The target is an HTH marR-type domain-containing protein from Spirochaetaceae.

Target sequence: MFKLDDCVYYMATLGLKKVTDTYNKTFIKYGATRVQWIALYYIKKSQGIRQMDLADMMESQETTIARLINRMEKNRLIEKQHDPQDGRAVKLYCTDQGNELFKELLPVCKNFFKNITTDISKEDLDTFKNVLDKLVENSMNHLI

Starting nanobody, numbered sequentially along its chain: EVQLVESGGGLVQAGGSLRLSCVASGISFSFYYAAWYRQPPGNERDWVATIRLGITIYADSVKGRFTVSRDNAKNTLYLQMNSLEPEDTATYYCWDGLRDIWGQGTLVTVSS

Backbone model:
Amino acid sequence: MFKLDDCVYYMATLGLKKVTDTYNKTFIKYGATRVQWIALYYIKKSQGIRQMDLADMMESQETTIARLINRMEKNRLIEKQHDPQDGRAVKLYCTDQGNELFKELLPVCKNFFKNITTDISKEDLDTFKNVLDKLVENSMNHLI
Amino acid sequence: EVQLVESGGGLVQAGGSLRLSCVASGISFSFYYAAWYRQPPGNERDWVATIRLGITIYADSVKGRFTVSRDNAKNTLYLQMNSLEPEDTATYYCWDGLRDIWGQGTLVTVSS
């Protein structure tokens, strides 16, 4: 008899939604949002990333990321660089203020992930990450 | 514990191609979130390409010429570099973002 709750993927989506809701609440205390942190992280790690590639990395529509990026630029966290040879290309860089916010939020993020992994071994976490990667790979290989 | 070892660097003429490999030692290793960086002589380390959950992104200077890929069965990350230019001369580093570990680097020299 089929049971949806026996599906590891479905149960994972429900559980991770609860974790994500808690994660969002954590950043509100510091005047930031989870999506601002994630954007800041990827821009920091990939200085010069194109705005549309950031959208792909965040699994978000380009228009959604464009609005987020405009807000972050207005708050002086990032700066845009337009490519004069490709007028639609927008490259993203962290400002000094963005770098300072990154430094402030990084321990917040580390502490959150330390807390939710309490009593979970490193080996189990590595296994979970590997299983997740294989689930994604398998889904992409059987896309039809 | 886990080490990344790059290989495939060398001297190549402009317009040529090279494929870099980054092999991870260790059991149950996956390049889930990984990147290539490069450090030109006398300069800072620059981002080149990233792969995460099957999504690939590239710095503008290499887009269309370089391709990052992985083979998790072999614990290997690849960088295919085509149409090489002298400006691509650098030490290339593999990075695993999941564990924040770096390889030792492999030198690529592109002569004009």

All structures and binding outcomes here are computational predictions, and none has been measured.

Problem. What does the swap I57S, in CDR2, do to the starting nanobody?

Solution. It is expected to make little difference, so the start remains the current lead. Ile57 rests against the target's Ile49, Asp53 and Met57, while the smaller serine only grazes Asp56. The pose shifts, and new contacts may offset the losses, including a hydrogen bond from binder Tyr33 to target Tyr42.

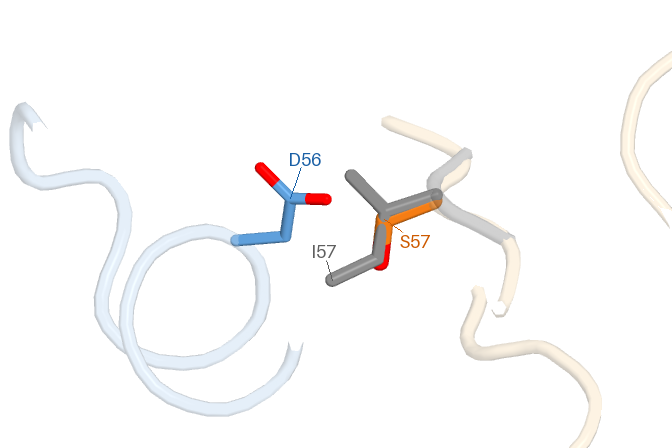
I57S near target Asp56, with the old binder laid onto the new pose, the old side chain gray, the new one orange and target residues blue. In every panel, a dashed line is a polar contact in that particular model; some don't hold up in repeat predictions, and the text doesn't count them.

Problem. How does the CDR1 mutant Y33F fare?

Solution. This swap is expected to hurt badly and is dropped. Tyr33 lies against the target's helical Tyr41 and Tyr42, but the mutant cannot be placed reliably. Phenylalanine keeps the ring, which suggests that the hydroxyl matters, though the starting contacts do not show why.

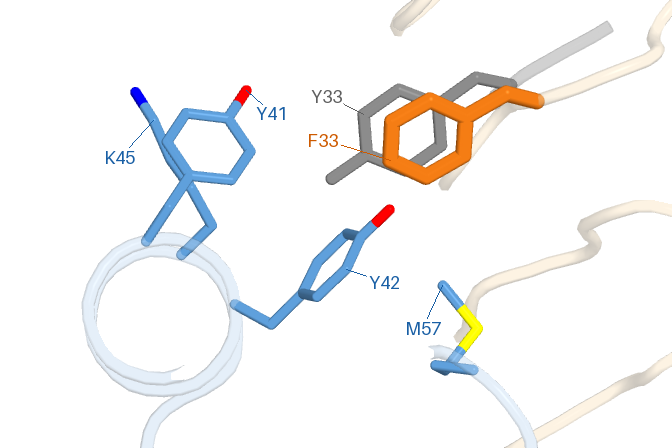
Y33F with target Tyr41, Tyr42, Lys45 and Met57.

Problem. What follows from I55R in CDR2?

Solution. A large loss in predicted binding rules it out. Ile55 sits against target Asp56 and Met57. Arginine might pair with the aspartate, yet no dependable pose emerges. Perhaps, with these neighbors, a charge cannot make up for the lost nonpolar packing.

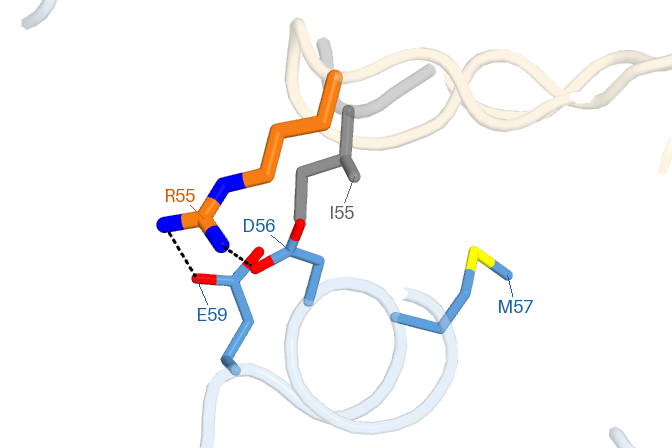
I55R with target Asp56, Met57 and Glu59.

Problem. Does the CDR2 swap Y58L change predicted binding?

Solution. It is expected to hurt, and Tyr58 stays. The tyrosine only brushes target Asp53, so its contacts do not explain why leucine leaves the pose uncertain.

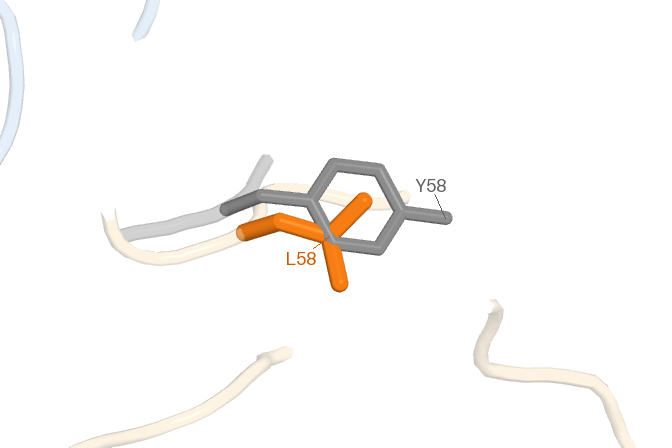
Y58L, with no target residue close enough to draw.

Problem. What happens when Y33R in CDR1, I57L in CDR2 and R99K in CDR3 come together?

Solution. The trio is expected to hurt severely and is discarded. Tyr33 loses the ring that meets target Tyr41 and Tyr42, Ile57 changes shape beside Ile49, Asp53 and Met57, and Arg99 hardly reaches Asp126 to begin with. The mutant has no trustworthy pose. Y33F makes position 33 a suspect, but blame cannot be assigned.

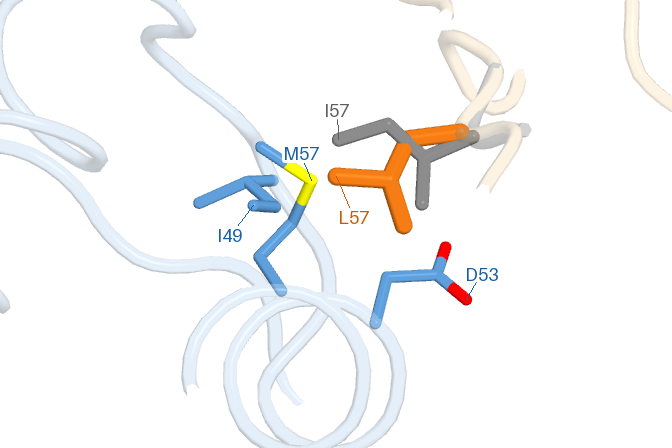
I57L with target Ile49, Asp53 and Met57, the mutant laid onto the earlier pose.

Problem. What is the effect of R52I in CDR2?

Solution. It is expected to help, and this mutant becomes the current lead. Arg52 lies against target Tyr42 and Met57, hydrogen-bonding to the tyrosine and to the methionine's backbone. Isoleucine gives up both bonds but keeps the packing. An aromatic ring and a methionine make a greasy patch, where burying a charge probably costs more than those bonds repay.

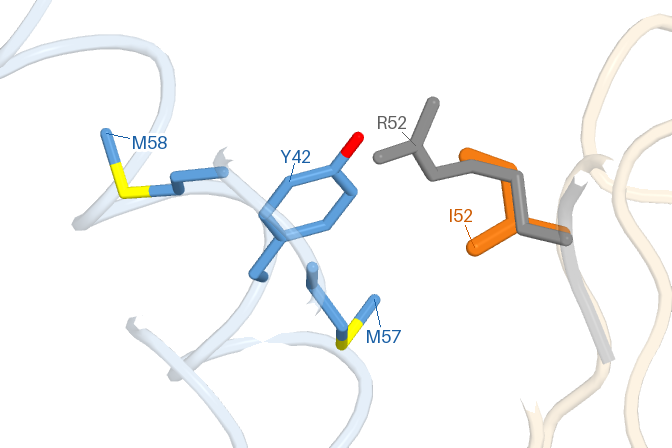
R52I with target Tyr42, Met57 and Met58.

Problem. How does a mutant with Y33V in CDR1, plus T50K and Y58R in CDR2, compare?

Solution. It is expected to hurt greatly, so none of the swaps is kept. Valine removes the ring facing target Tyr41 and Tyr42. Long, positive side chains replace Thr50, which skims Ser46 and Met57, and Tyr58, which skims Asp53. No reliable pose remains, and any of the three could be responsible.

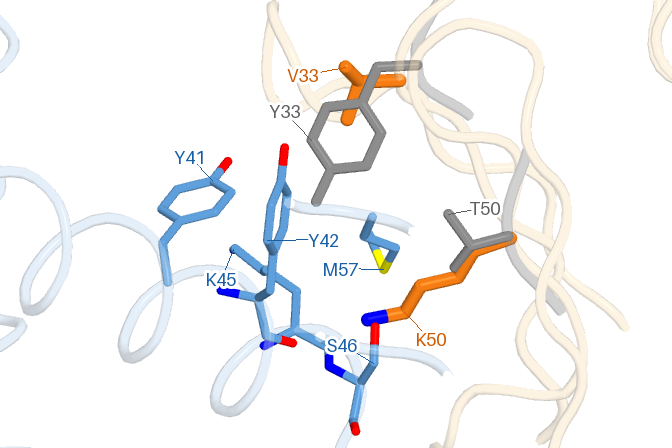
Y33V and T50K with target Tyr41, Tyr42, Lys45, Ser46 and Met57, the mutant laid onto the earlier pose.

Problem. What does G97R do in CDR3?

Solution. Predicted binding falls steeply, and glycine stays. Gly97 makes only glancing contact with target Tyr41, and the mutant has no settled pose. There may be no room for arginine, or the loop may need glycine's backbone freedom.

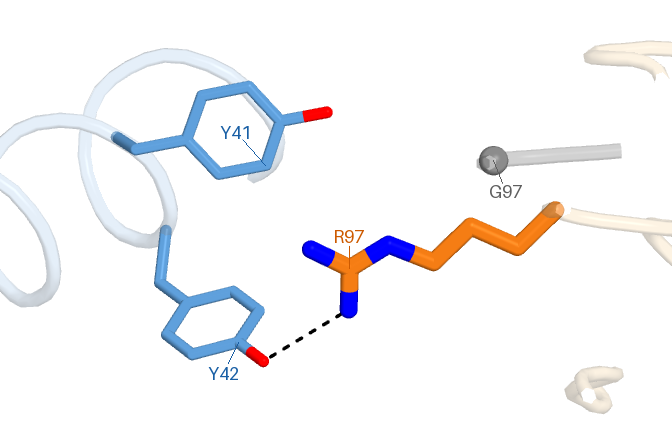
G97R with target Tyr41 and Tyr42.

Problem. And G97F, at the same position?

Solution. This too is expected to hurt badly and is set aside. A ring could in principle stack on target Tyr41, but the pose is again uncertain. Since charged and nonpolar replacements both fare poorly, size or backbone shape is a likelier cause than charge.

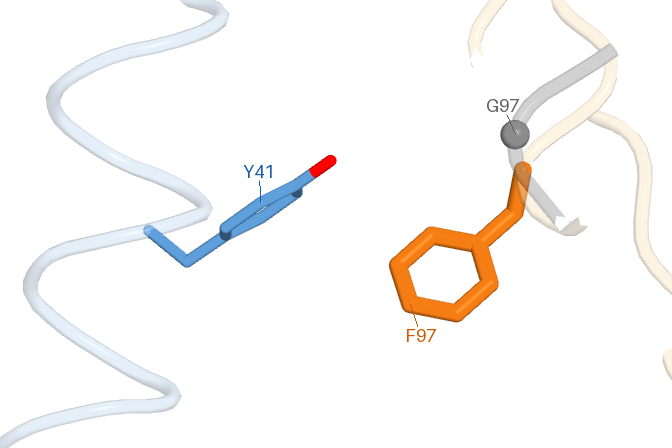
G97F with target Tyr41.

Problem. How does W95F, at the base of CDR3, fare?

Solution. The swap is expected to hurt heavily, so Trp95 is retained. Tryptophan lies against target Lys45, and its broad ring suits a lysine's long chain and positive tip. Phenylalanine yields no dependable pose, possibly because it covers too little.

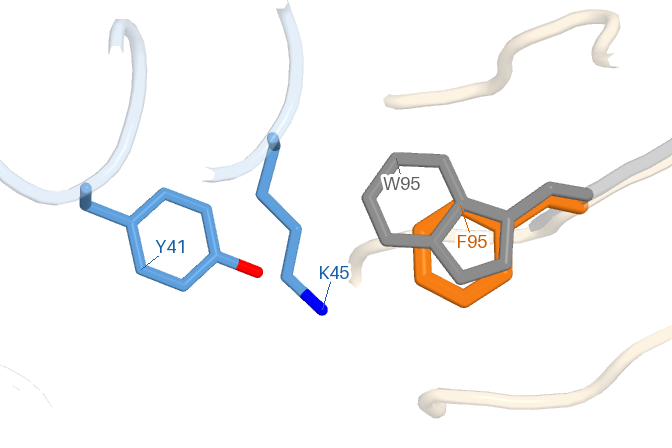
W95F with target Tyr41 and Lys45.

Problem. What comes of I52L in CDR2?

Solution. Leucine is expected to help, making this mutant the current lead. Both isomers press against target Tyr42 and Met57, so the contacts do not explain the gain. Leucine branches farther from the backbone and may fit the patch more comfortably.

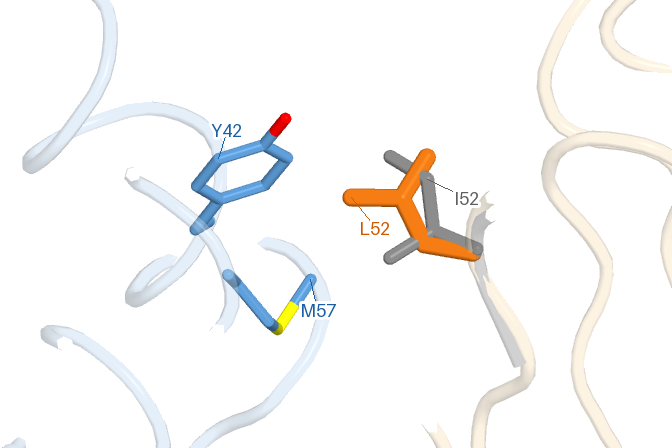
I52L with target Tyr42 and Met57.

Problem. What does T50N do in CDR2?

Solution. It is expected to hurt a great deal and is dropped. Threonine and asparagine both just graze target Ser46 and Met57. Elsewhere, binder Asp60 moves near the like-charged target Asp83, but the starting design has that clash too, so it hardly accounts for the loss.

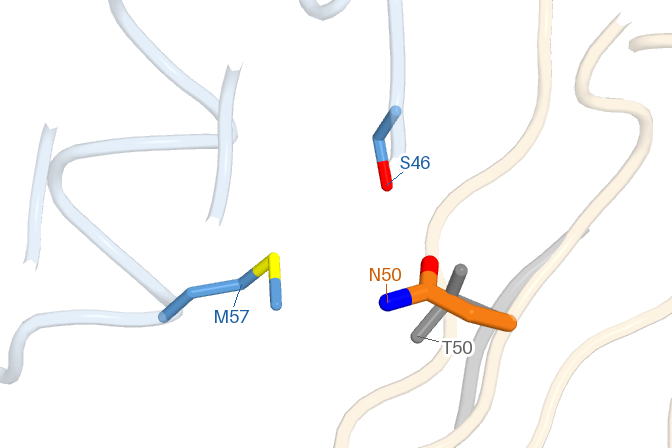
T50N with target Ser46 and Met57.

Problem. How do I55V and I57V in CDR2 perform together with R99E in CDR3?

Solution. The combination is expected to help, and all three swaps enter the current lead. Val55 keeps isoleucine's contacts with target Asp56 and Met57, while Val57 holds Asp53 and Met57 but lets go of Ile49. At position 99, arginine's salt bridge to target Asp126 gives way to one from glutamate to Lys122. That helical stretch offers both charges, so reversal still finds a partner. No single swap can be credited.

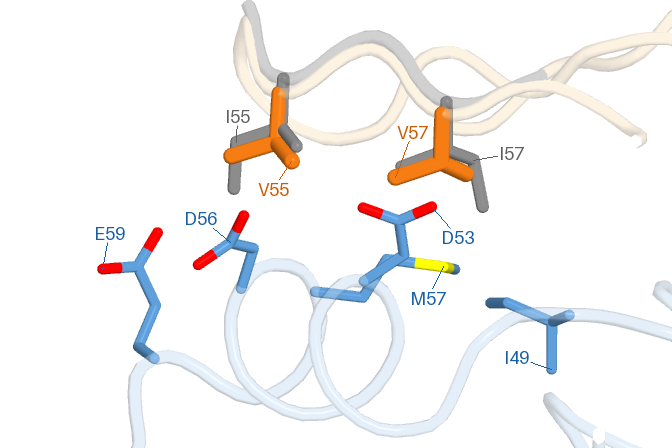
I57V and I55V with target Ile49, Asp53, Asp56, Met57 and Glu59.

Problem. Does S28G in CDR1 matter?

Solution. It is expected to be neutral, and the current lead stands. Ser28 scarcely reaches target Asp126, and glycine makes no lasting contact, so there seems little to lose.

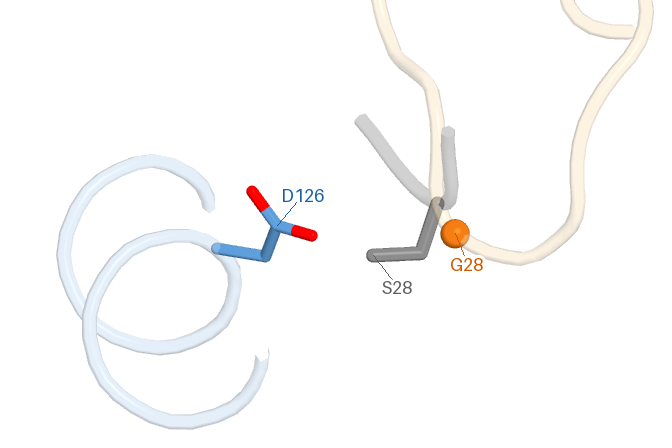
S28G with target Asp126.

Problem. What about V57M in CDR2?

Solution. Methionine is expected to hurt sharply, so valine stays. Val57 rests on target Asp53 and Met57, whereas the mutant adopts a different pose, with its methionine against the target's Met57 and Glu59. The flexible chain may fail to hold the original alignment.

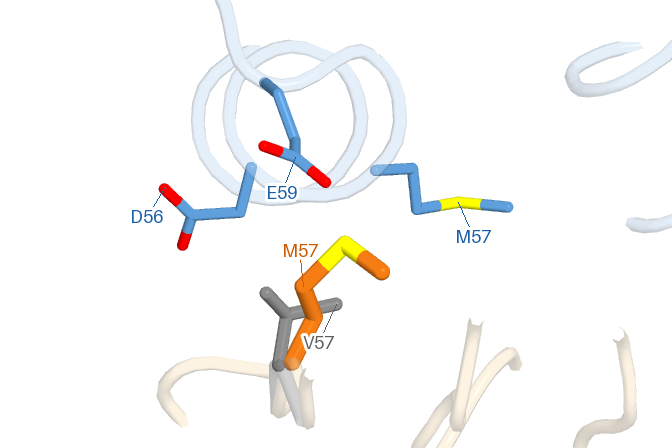
V57M with target Asp56, Met57 and Glu59, the old binder laid onto the new pose.

Problem. What results from F29Y in CDR1 with V55R and V57Y in CDR2?

Solution. The set is expected to leave binding about level and is not adopted. Neither residue at position 29 steadily touches the target. Arg55 trades valine's packing for salt bridges to target Asp56 and Glu59 and a hydrogen bond to the Asp56 backbone. Tyr57 keeps the contacts with Asp53 and Met57, and also leans on and hydrogen-bonds to Asp56. Binder Asp100 gains a salt bridge to target Lys110. Extra contacts thus need not bring a predicted gain. Arginine at 55 appears to depend on its surroundings, and bulk alone cannot explain the V57M result.

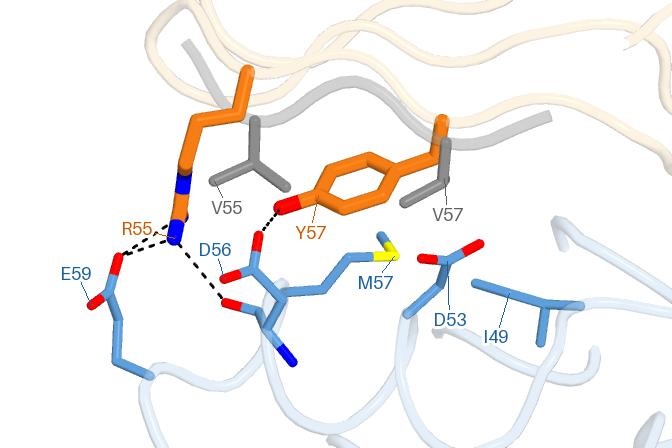
V57Y and V55R with target Ile49, Asp53, Asp56, Met57 and Glu59.

The best design carries R52L, I55V, I57V and R99E. It has a confidently modelled interface and is predicted to bind far better than the start.

Final sequence: EVQLVESGGGLVQAGGSLRLSCVASGISFSFYYAAWYRQPPGNERDWVATILLGVTVYADSVKGRFTVSRDNAKNTLYLQMNSLEPEDTATYYCWDGLEDIWGQGTLVTVSS

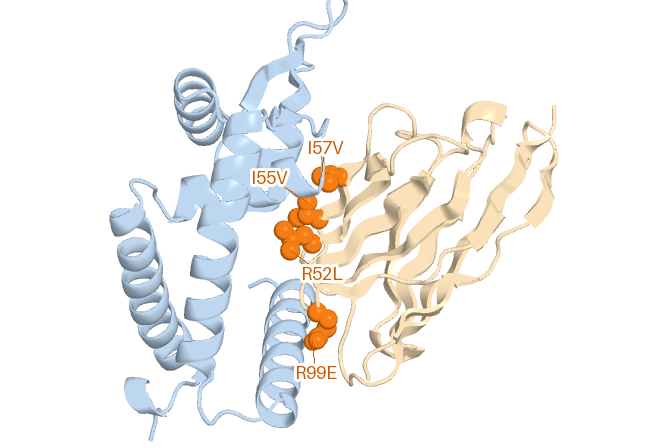
The final complex, target pale blue and binder pale orange, with side chains that differ from the start as orange spheres.

The predictions favor a binder that covers the target's Tyr41, Tyr42 and Met57 with tyrosine at 33 and a nonpolar residue at 52, where leucine beats isoleucine and isoleucine beats arginine. Valines at 55 and 57 suit the surface around Asp53, Asp56 and Met57, though their benefit appears only jointly with Glu99. Target Lys45 takes Trp95 against its side chain and a hydrogen bond from Tyr37 to its backbone, while Trp47 covers Ser46 and Ile49. Around this core, binder Asp60 pairs with target Arg50 and Lys91, Lys63 with Asp53, Arg70 with Asp133, and Glu99 with Lys122.

The predictions argue against removing the hydroxyl of Tyr33, shrinking Trp95, putting bulk at Gly97, placing methionine at 57, or introducing arginine at 55 on its own. They also favor keeping Thr50 and Tyr58, light as their contacts with the target are.